Biochemist: The target is a methyltransferase type 11 domain-containing protein, with this sequence: MNTAASHALGYPYFPYYPVVLDILRSRLAGRVLDAPCNRGWLGDMVRPATGRDVELDGIGPAGLPASANGYRRLTVHDLETPLPAAVPYDAVVCSEAIHLASNPGLLVRGFHDALRPGGTLVLTTPNAGRVRVRLRALLRGVHVDPWSAAARTEGALFPLGFAQLHQLLAHHGFHDITLHSVAETRQGRWLDHLLAWPARRYCRARLKHAQDEDSRHFWRQAGSEPSAHGNWLVVSARRPGER

The starting minibinder, 65 residues long, is: MKTYLETYENVTLEQAKKEMKKIAKKYKAKIIPLEDNYVGLVDKKGEDIAFAFWSNGLLFVFIKE

A model of the two together, with the target as the first chain:
Amino acid sequence: MNTAASHALGYPYFPYYPVVLDILRSRLAGRVLDAPCNRGWLGDMVRPATGRDVELDGIGPAGLPASANGYRRLTVHDLETPLPAAVPYDAVVCSEAIHLASNPGLLVRGFHDALRPGGTLVLTTPNAGRVRVRLRALLRGVHVDPWSAAARTEGALFPLGFAQLHQLLAHHGFHDITLHSVAETRQGRWLDHLLAWPARRYCRARLKHAQDEDSRHFWRQAGSEPSAHGNWLVVSARRPGER
Amino acid sequence: MKTYLETYENVTLEQAKKEMKKIAKKYKAKIIPLEDNYVGLVDKKGEDIAFAFWSNGLLFVFIKE
Repeated sequence: MNTAASHALGYPYFPYYPVVLDILRSRLAGRVLDAPCNRGWLGDMVRPATGRDVELDGIGPAGLPASANGYRRLTVHDLETPLPAAVPYDAVVCSEAIHLASNPGLLVRGFHDALRPGGTLVLTTPNAGRVRVRLRALLRGVHVDPWSAAARTEGALFPLGFAQLHQLLAHHGFHDITLHSVAETRQGRWLDHLLAWPARRYCRARLKHAQDEDSRHFWRQAGSEPSAHGNWLVVSARRPGER
Repeated sequence: MKTYLETYENVTLEQAKKEMKKIAKKYKAKIIPLEDNYVGLVDKKGEDIAFAFWSNGLLFVFIKE
């Protein structure tokens, strides 16, 4: 008889959890930084899901998880300030935070410098490139009512589609920037696919005329299902290896 | 509404799929296959009530109660 362990979570389930864990497993990540660690979902899951004795550090604002379960070290740190110097990490995970940063460039540069050469950054963020989000913005002129209570507590400072996230990462020296699919129980509506067709056709045309592998890699992904319809962008990127 | 994590250790993928079916019956839910090792459980209204995924001999089950 298989043993079950159960505990209440202080965090919601996101469908991208298996995707992030698979990236960490496939990269054979041994030292991982969770920035921000939020309510500690990665600490609960990374070792059992990867089957590796992952050395996991977490940072974030005051109010870190009451339990340090799964973390070697939890540190209070304001992600709006430069990351502290540390022994390089094999991977950095930044979930649900980059769109809320007032200076996302500072954060991405900090992640780049925190990684060892050849290390992997994994980001998750709500997908502002979804066709319905873009249509709402077109018709309303804004992504969100800035005076709503939700905007003041949860609103994105920088709504990001794949193209913007790719450019931000590339600008700060990342390569092998890969958009991952996230499987969900709800199917996209046929109308959403129709409305997305012009943008996807544009990306296909750009792919056809691309002159190098980086450009082809970008346009293939910019026109992809996760880019046009995914609820979250889950992106991995590599810090270049040593020469 | 709260979310609970149940963890089943030392299970094969086939054993995990059996456990997913048992959980679906318990909650009177439909299984929505997402990947070979990953399912969503939805009620008759189509609302998500659980998610289950298997990795490395472990089955994680997230339940909304």

How does it sit?

Structural biologist: Every structure and outcome here is computed, and none is measured. The binder's first strand pairs with the target's N-terminal strand, backbone to backbone, along target T3 to L9. Its other strands present mostly hydrophobic side chains to target Y13, P18, M45, P48, A49 and A183 to T185. This design is our initial baseline.

Biochemist: Binder L34, in strand 2, rests against target A183, E184 and T185, and S55, in strand 4, hydrogen-bonds to target A49's backbone. Your call on L34K/S55T: keep, cut or indifferent?

Structural biologist: Cut; predicted binding worsens. K34 retains only A183, T55 hydrogen-bonds to target R25 instead, and binder I32 and Y38 lose target T185 and Y13, respectively. Lysine may cover this patch poorly, though either replacement could be responsible.

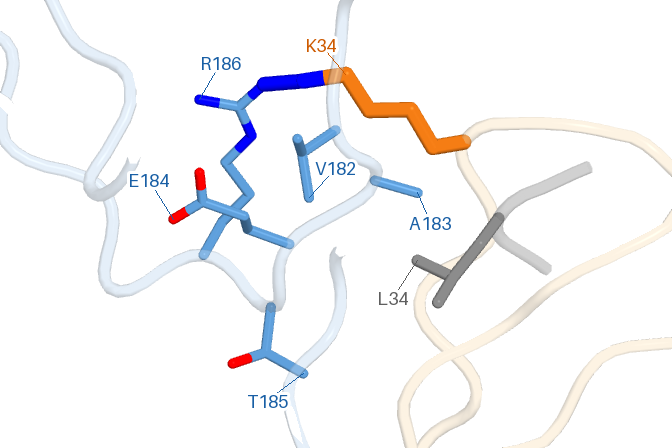
L34K beside target A183, E184 and T185, with the old side chain gray, the new one orange and target residues blue. Only one of the repeated predictions is pictured each time, with dashes for its possible hydrogen bonds; a bond that most other predictions lack is treated as absent in the text.

Biochemist: Binder E6, in strand 1, only grazes target A5 and S6. Any binding penalty from E6Y?

Structural biologist: None; it's a predicted bonus, and this mutant becomes the baseline. Tyrosine grazes the same residues, so contacts don't explain the gain. Its greater preference for strands might steady the paired edge.

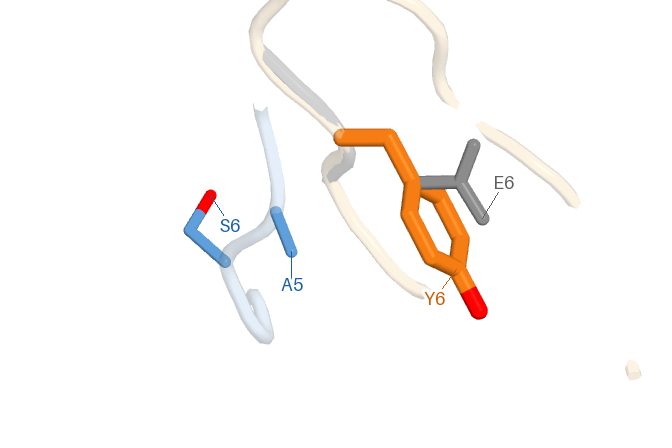
E6Y beside target A5 and S6.

Biochemist: Binder K2, early in that strand, brushes target L9. Rank K2I against the baseline.

Structural biologist: The baseline is predicted to bind more strongly. Isoleucine merely brushes target A8, and the contacts offer no clear reason for the loss.

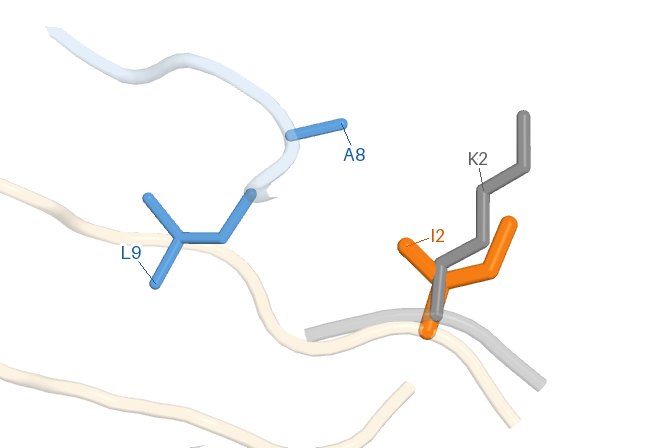
K2I near target A8 and L9.

Biochemist: Binder V11, in a loop, touches target M1, and L58, in strand 5, leans on target P48. Does V11M/L58Y enhance binding?

Structural biologist: Yes, in the prediction, so both join the baseline. M11 finds no lasting partner, Y58 stays on P48, and binder N56 gains a hydrogen bond to P48's backbone. Aromatic rings often sit well on proline, but neither replacement is tested alone.

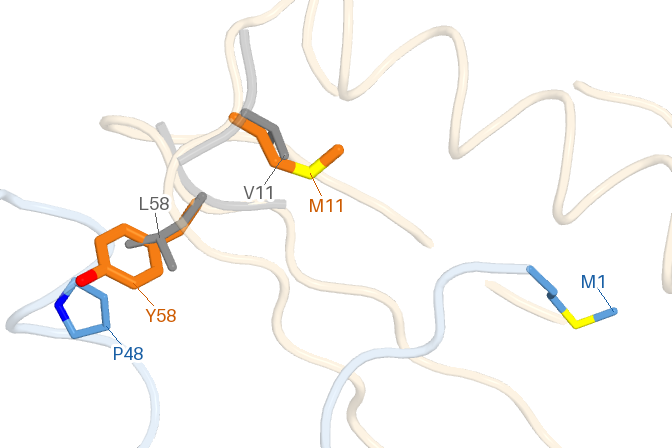
L58Y and V11M with target P48 and M1.

Biochemist: Binder Y4, in strand 1, contacts target A8, while F60, in strand 5, covers target M45, P48 and A49. Keep or cut Y4S/F60Y?

Structural biologist: Cut; predicted binding worsens sharply. The mutant can't be placed reliably, so there are no new contacts to read. Losing one ring could weaken the strand's packing, or adding a hydroxyl to the other could disturb a nonpolar patch.

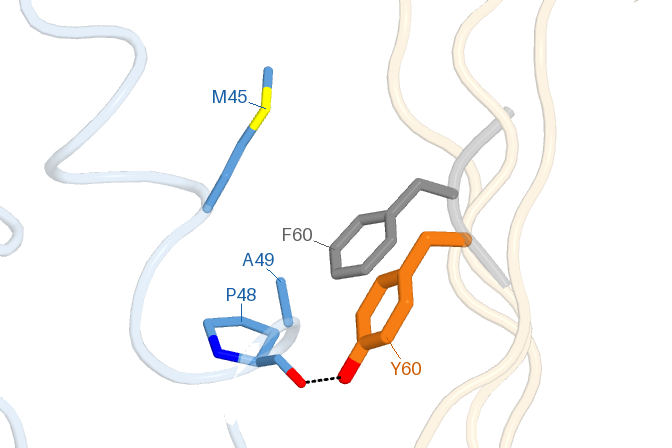
F60Y with target M45, P48 and A49.

Biochemist: Binder Y38, in strand 3, touches target Y13 and P18 and hydrogen-bonds to Y13 and the P15 backbone. Binder loop residue D48 hydrogen-bonds to target T185. Any penalty from Y38L/D48E?

Structural biologist: None predicted, and no bonus either, so the baseline stands. L38 just skims target P18 and A183, while E48 preserves the T185 bond. Y38's hydrogen bonds may be worth less than they look, unless the glutamate compensates.

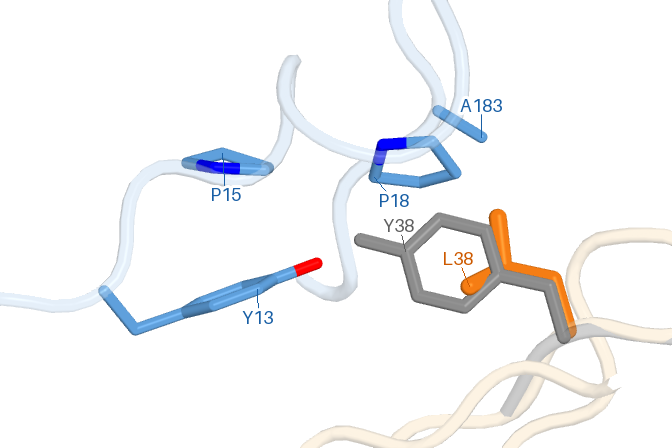
Y38L with target Y13, P15, P18 and A183.

Biochemist: Binder L5, in strand 1, pairs with target H7 and touches L9. Binder F62, in strand 5, meets target L9, Y13, Y17 and M45. Which binds more strongly, L5W/F62M or the baseline?

Structural biologist: The baseline, by a wide predicted margin. W5 reaches target Y11, Y17 and M45, and M62 keeps only Y13. Binder positions 3, 5 and 7 lose their backbone pairing, suggesting that the bulky tryptophan pries the strands apart.

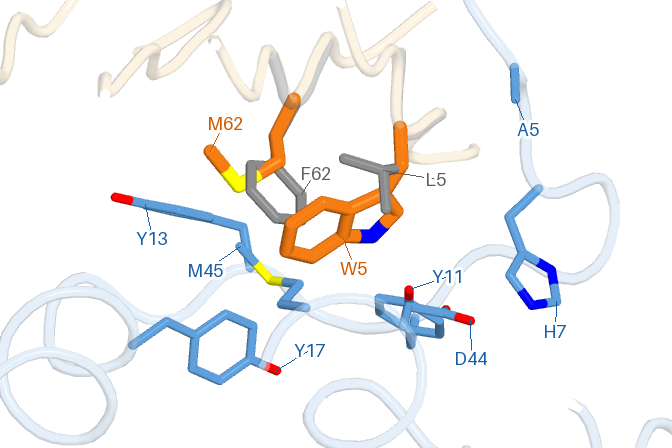
L5W and F62M among target H7, Y11, Y13, Y17 and M45.

Biochemist: With binder Y4 on target A8, and binder L34 on target A183 to T185, does Y4F/L34F enhance binding?

Structural biologist: No, it reduces predicted binding. Both phenylalanines keep those partners, while binder N56 gains target G51 and binder Y38 loses its packing with target Y13. A ring at 34 might nudge its neighbours, but the cause is unclear.

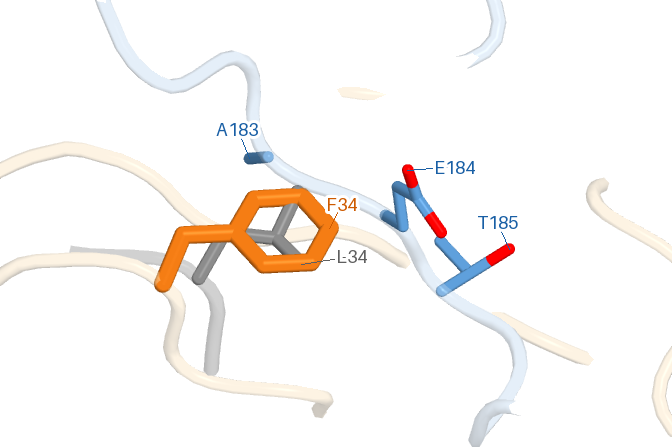
L34F against target A183, E184 and T185.

Biochemist: Binder K2 now lightly touches target A8, and K22, in the helix, lightly touches target M1. Your call on K2M/K22Y?

Structural biologist: Cut; modelled binding worsens. M2 makes a backbone hydrogen bond with target Y13, and Y22 has no consistent contact. Binder Y38 loses its bond to target P15, and binder E47 its salt bridge with target R186. A shifted pose may cost more than the new bond earns.

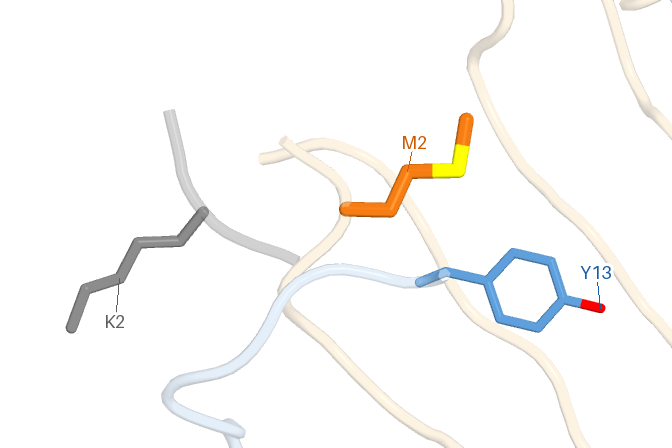
K2M near target Y13, with the old binder laid onto the new pose.

Biochemist: Binder Y38 hydrogen-bonds to target Y13 and P15, and binder F62 lies among target L9, Y13, Y17 and M45. Any penalty from Y38F/F62K?

Structural biologist: Yes, a large predicted one. F38 retains only target P18, and K62 only L9 and Y13. Binder F53 leaves target M45, and binder N56 loses its bond to target P48. Since Y38L/D48E tolerates losing the hydroxyl, I suspect the charge placed in hydrophobic surroundings.

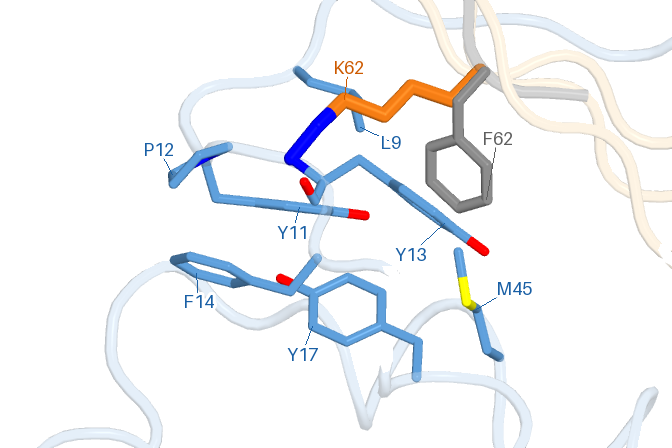
F62K among target L9, Y13, Y17 and M45.

Biochemist: Binder N56, in a loop, hydrogen-bonds to target P48's backbone. How does N56Y rank against the baseline?

Structural biologist: The baseline is expected to bind far more strongly. Y56 lies against target R25, the P48 bond disappears, and so does the salt bridge from binder E47 to target R186. This lone replacement suggests that the loop needs a compact polar side chain.

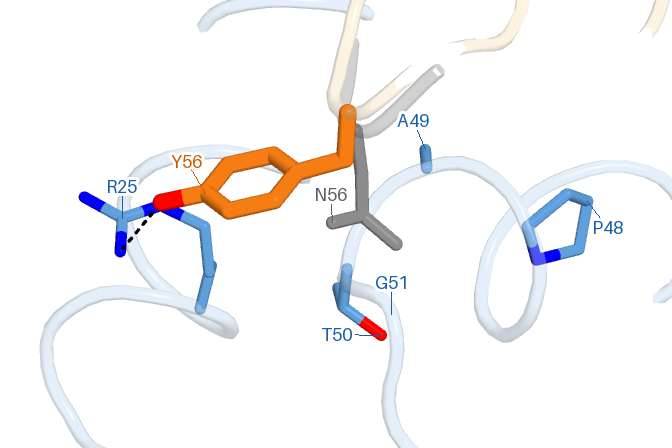
N56Y near target R25 and P48.

Biochemist: Binder T3, in strand 1, pairs with and touches target L9, and binder F62 contacts target L9, Y13, Y17 and M45. Does T3L/F62L enhance binding?

Structural biologist: No, predicted binding falls steeply. L3 keeps the pairing and adds target P12 and Y13, L62 loses Y17, and binder Y6 loses a contact with target A4. Threonine may suit the strand better than leucine, but these small changes hardly explain the drop.

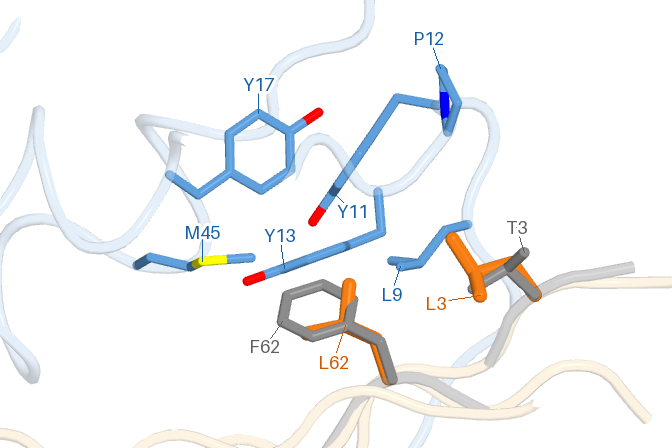
F62L and T3L with target L9, P12, Y13, Y17 and M45.

Biochemist: Binder L5 lies along target H7 and L9, and E19, in the helix, grazes target N2. Keep or cut L5Y/E19H?

Structural biologist: Cut; computed binding worsens. Y5 pairs with target H7 and A8 and reaches M45, while H19 has no regular partner. Binder Y6, F51 and F53 lose target A4, T185 and M45, respectively. As with tryptophan, a ring at 5 may displace other contacts.

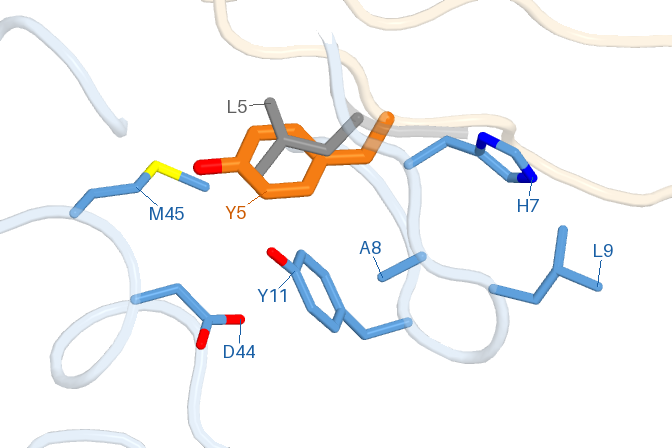
L5Y with target H7, A8, L9 and M45.

Biochemist: Take binder L5, on target H7 and L9, together with binder F62, on target L9, Y13, Y17 and M45. Any penalty from L5M/F62P?

Structural biologist: None; the prediction shows a bonus, and both enter the baseline. M5 preserves leucine's pairing and contacts, while P62 touches only Y13. Binder F51 gains target P15, and binder F53 loses target L21. Flexible methionine and compact proline may let the sheet settle differently, though I can't divide the credit.

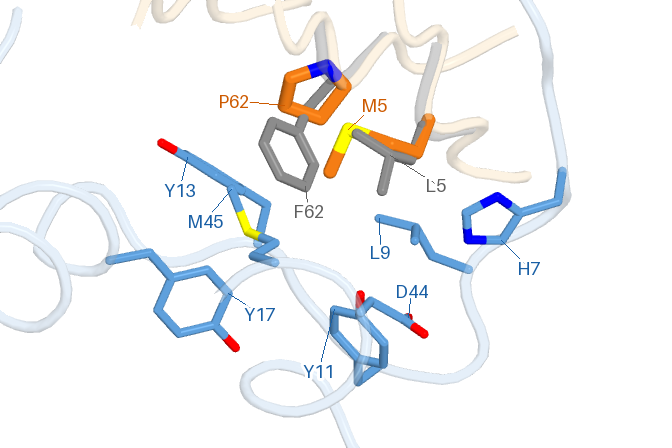
L5M and F62P with target H7, L9, Y13, Y17 and M45.

Biochemist: Binder I32, in strand 2, contacts target T185, and binder P62 contacts target Y13. Rank I32S/P62Y against the baseline.

Structural biologist: The baseline is predicted to be far stronger, and no dependable pose emerges for the mutant. Serine may remove hydrophobic support, or tyrosine may crowd position 62, although phenylalanine fits there in earlier baselines.

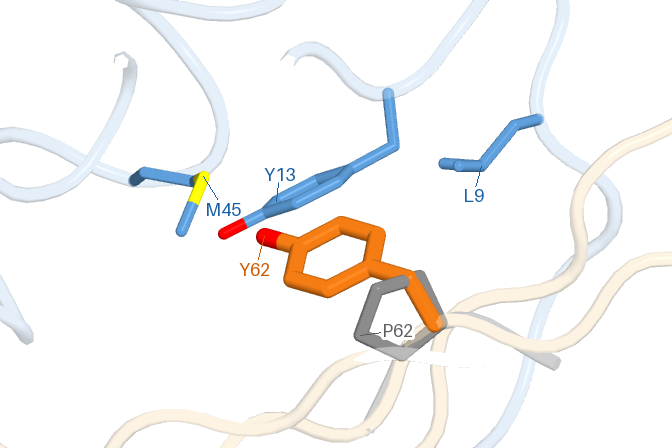
P62Y near target L9, Y13 and M45, with the mutant laid onto the earlier design's pose.

Biochemist: Binder L34 spans target A183 to T185, and F53, in strand 4, touches target P18 and M45. Does L34R/F53Y enhance binding?

Structural biologist: No, it greatly reduces predicted binding. R34 hydrogen-bonds to target E184's backbone and Y53 to target D22, but they leave T185 and M45. Binder D48 and F51 also lose their packing with T185. The new polar bonds apparently fail to repay the lost packing.

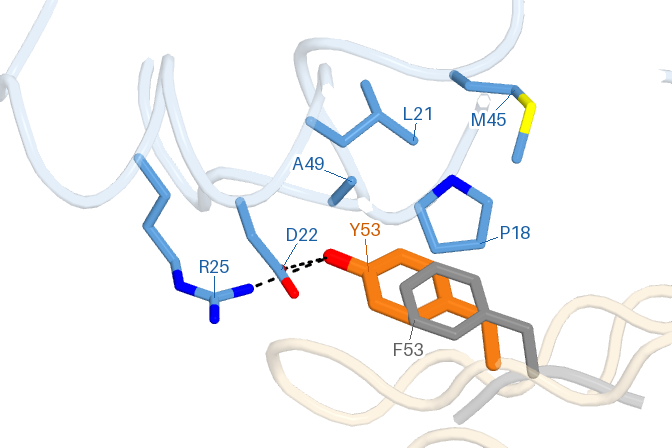
F53Y with target P18, D22 and M45.

Biochemist: Binder Y4 rests on target A8, and binder F60 on target M45, P48 and A49. Your call on Y4E/F60L?

Structural biologist: Cut; expected binding is much worse. E4 hydrogen-bonds to target S6 and the H7 and A8 backbone, but L60 holds only P48, and binder N56 loses its bond there. Leucine may be too small for that patch, though the glutamate could also contribute.

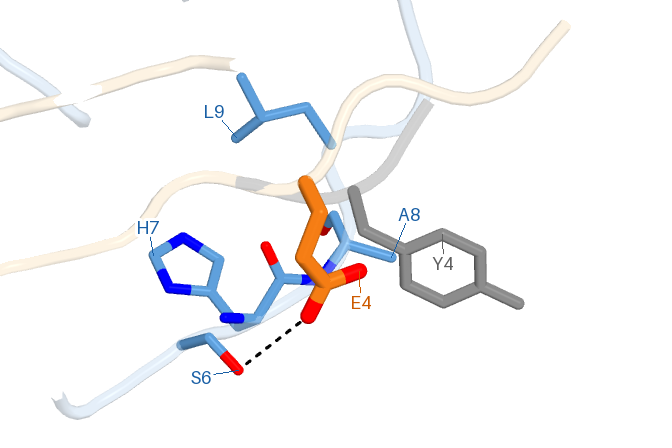
Y4E with target S6, H7 and A8.

Biochemist: In binder strand 4, F51 touches target Y13, P15 and T185, and F53 touches target P18 and M45. Any penalty from F51I/F53A?

Structural biologist: Yes, a heavy predicted penalty, and the mutant's placement is too uncertain to assign contacts. Removing both rings probably hollows out the binding face.

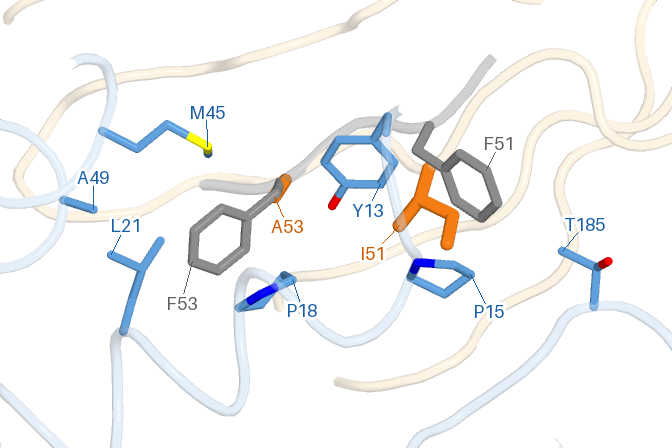
F51I and F53A near target Y13, P15, P18, M45 and T185, with the mutant laid onto the earlier design's pose.

Biochemist: Which design is best overall?

Structural biologist: The one carrying L5M/E6Y/V11M/L58Y/F62P. It is predicted to bind far better than the start, with a confidently modelled interface. Its sequence is: MKTYMYTYENMTLEQAKKEMKKIAKKYKAKIIPLEDNYVGLVDKKGEDIAFAFWSNGYLFVPIKE

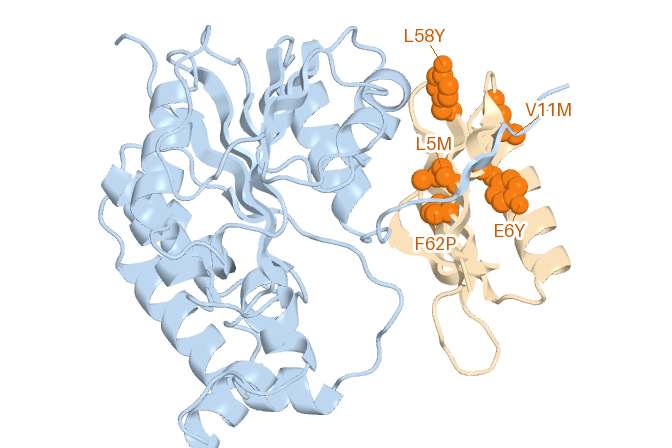
The final complex, with the target pale blue, the binder pale orange and side chains that differ from the start as orange spheres.

Biochemist: So what does this target want from a binder?

Structural biologist: The predictions favor intact strand pairing from binder positions 3, 5 and 7 to target L9, H7 and A5. That strand does best with threonine at 3, tyrosines at 4 and 6, and a non-aromatic hydrophobic residue at 5. Lysine is preferred at 2, for reasons the contacts leave unclear.

Across the sheet, they favor phenylalanines at binder 51, 53 and 60 over target Y13, P18, M45 and A49, with binder I32 and L34 against the target's A183 to T185 stretch. Target P48 suits a tyrosine at binder 58 and a small hydrogen-bond donor at 56. Proline works at 62 alongside M5, and 38 seems more forgiving than its contacts suggest.

They disfavor rings at binder 5 and 56, positive charge at 34 and 62, and shrinking the central phenylalanines or adding hydroxyls to those at 53 and 60. Most of these preferences come from paired replacements, so they remain tentative. Extra hydrogen bonds bring no predicted gain here when the surrounding packing is lost.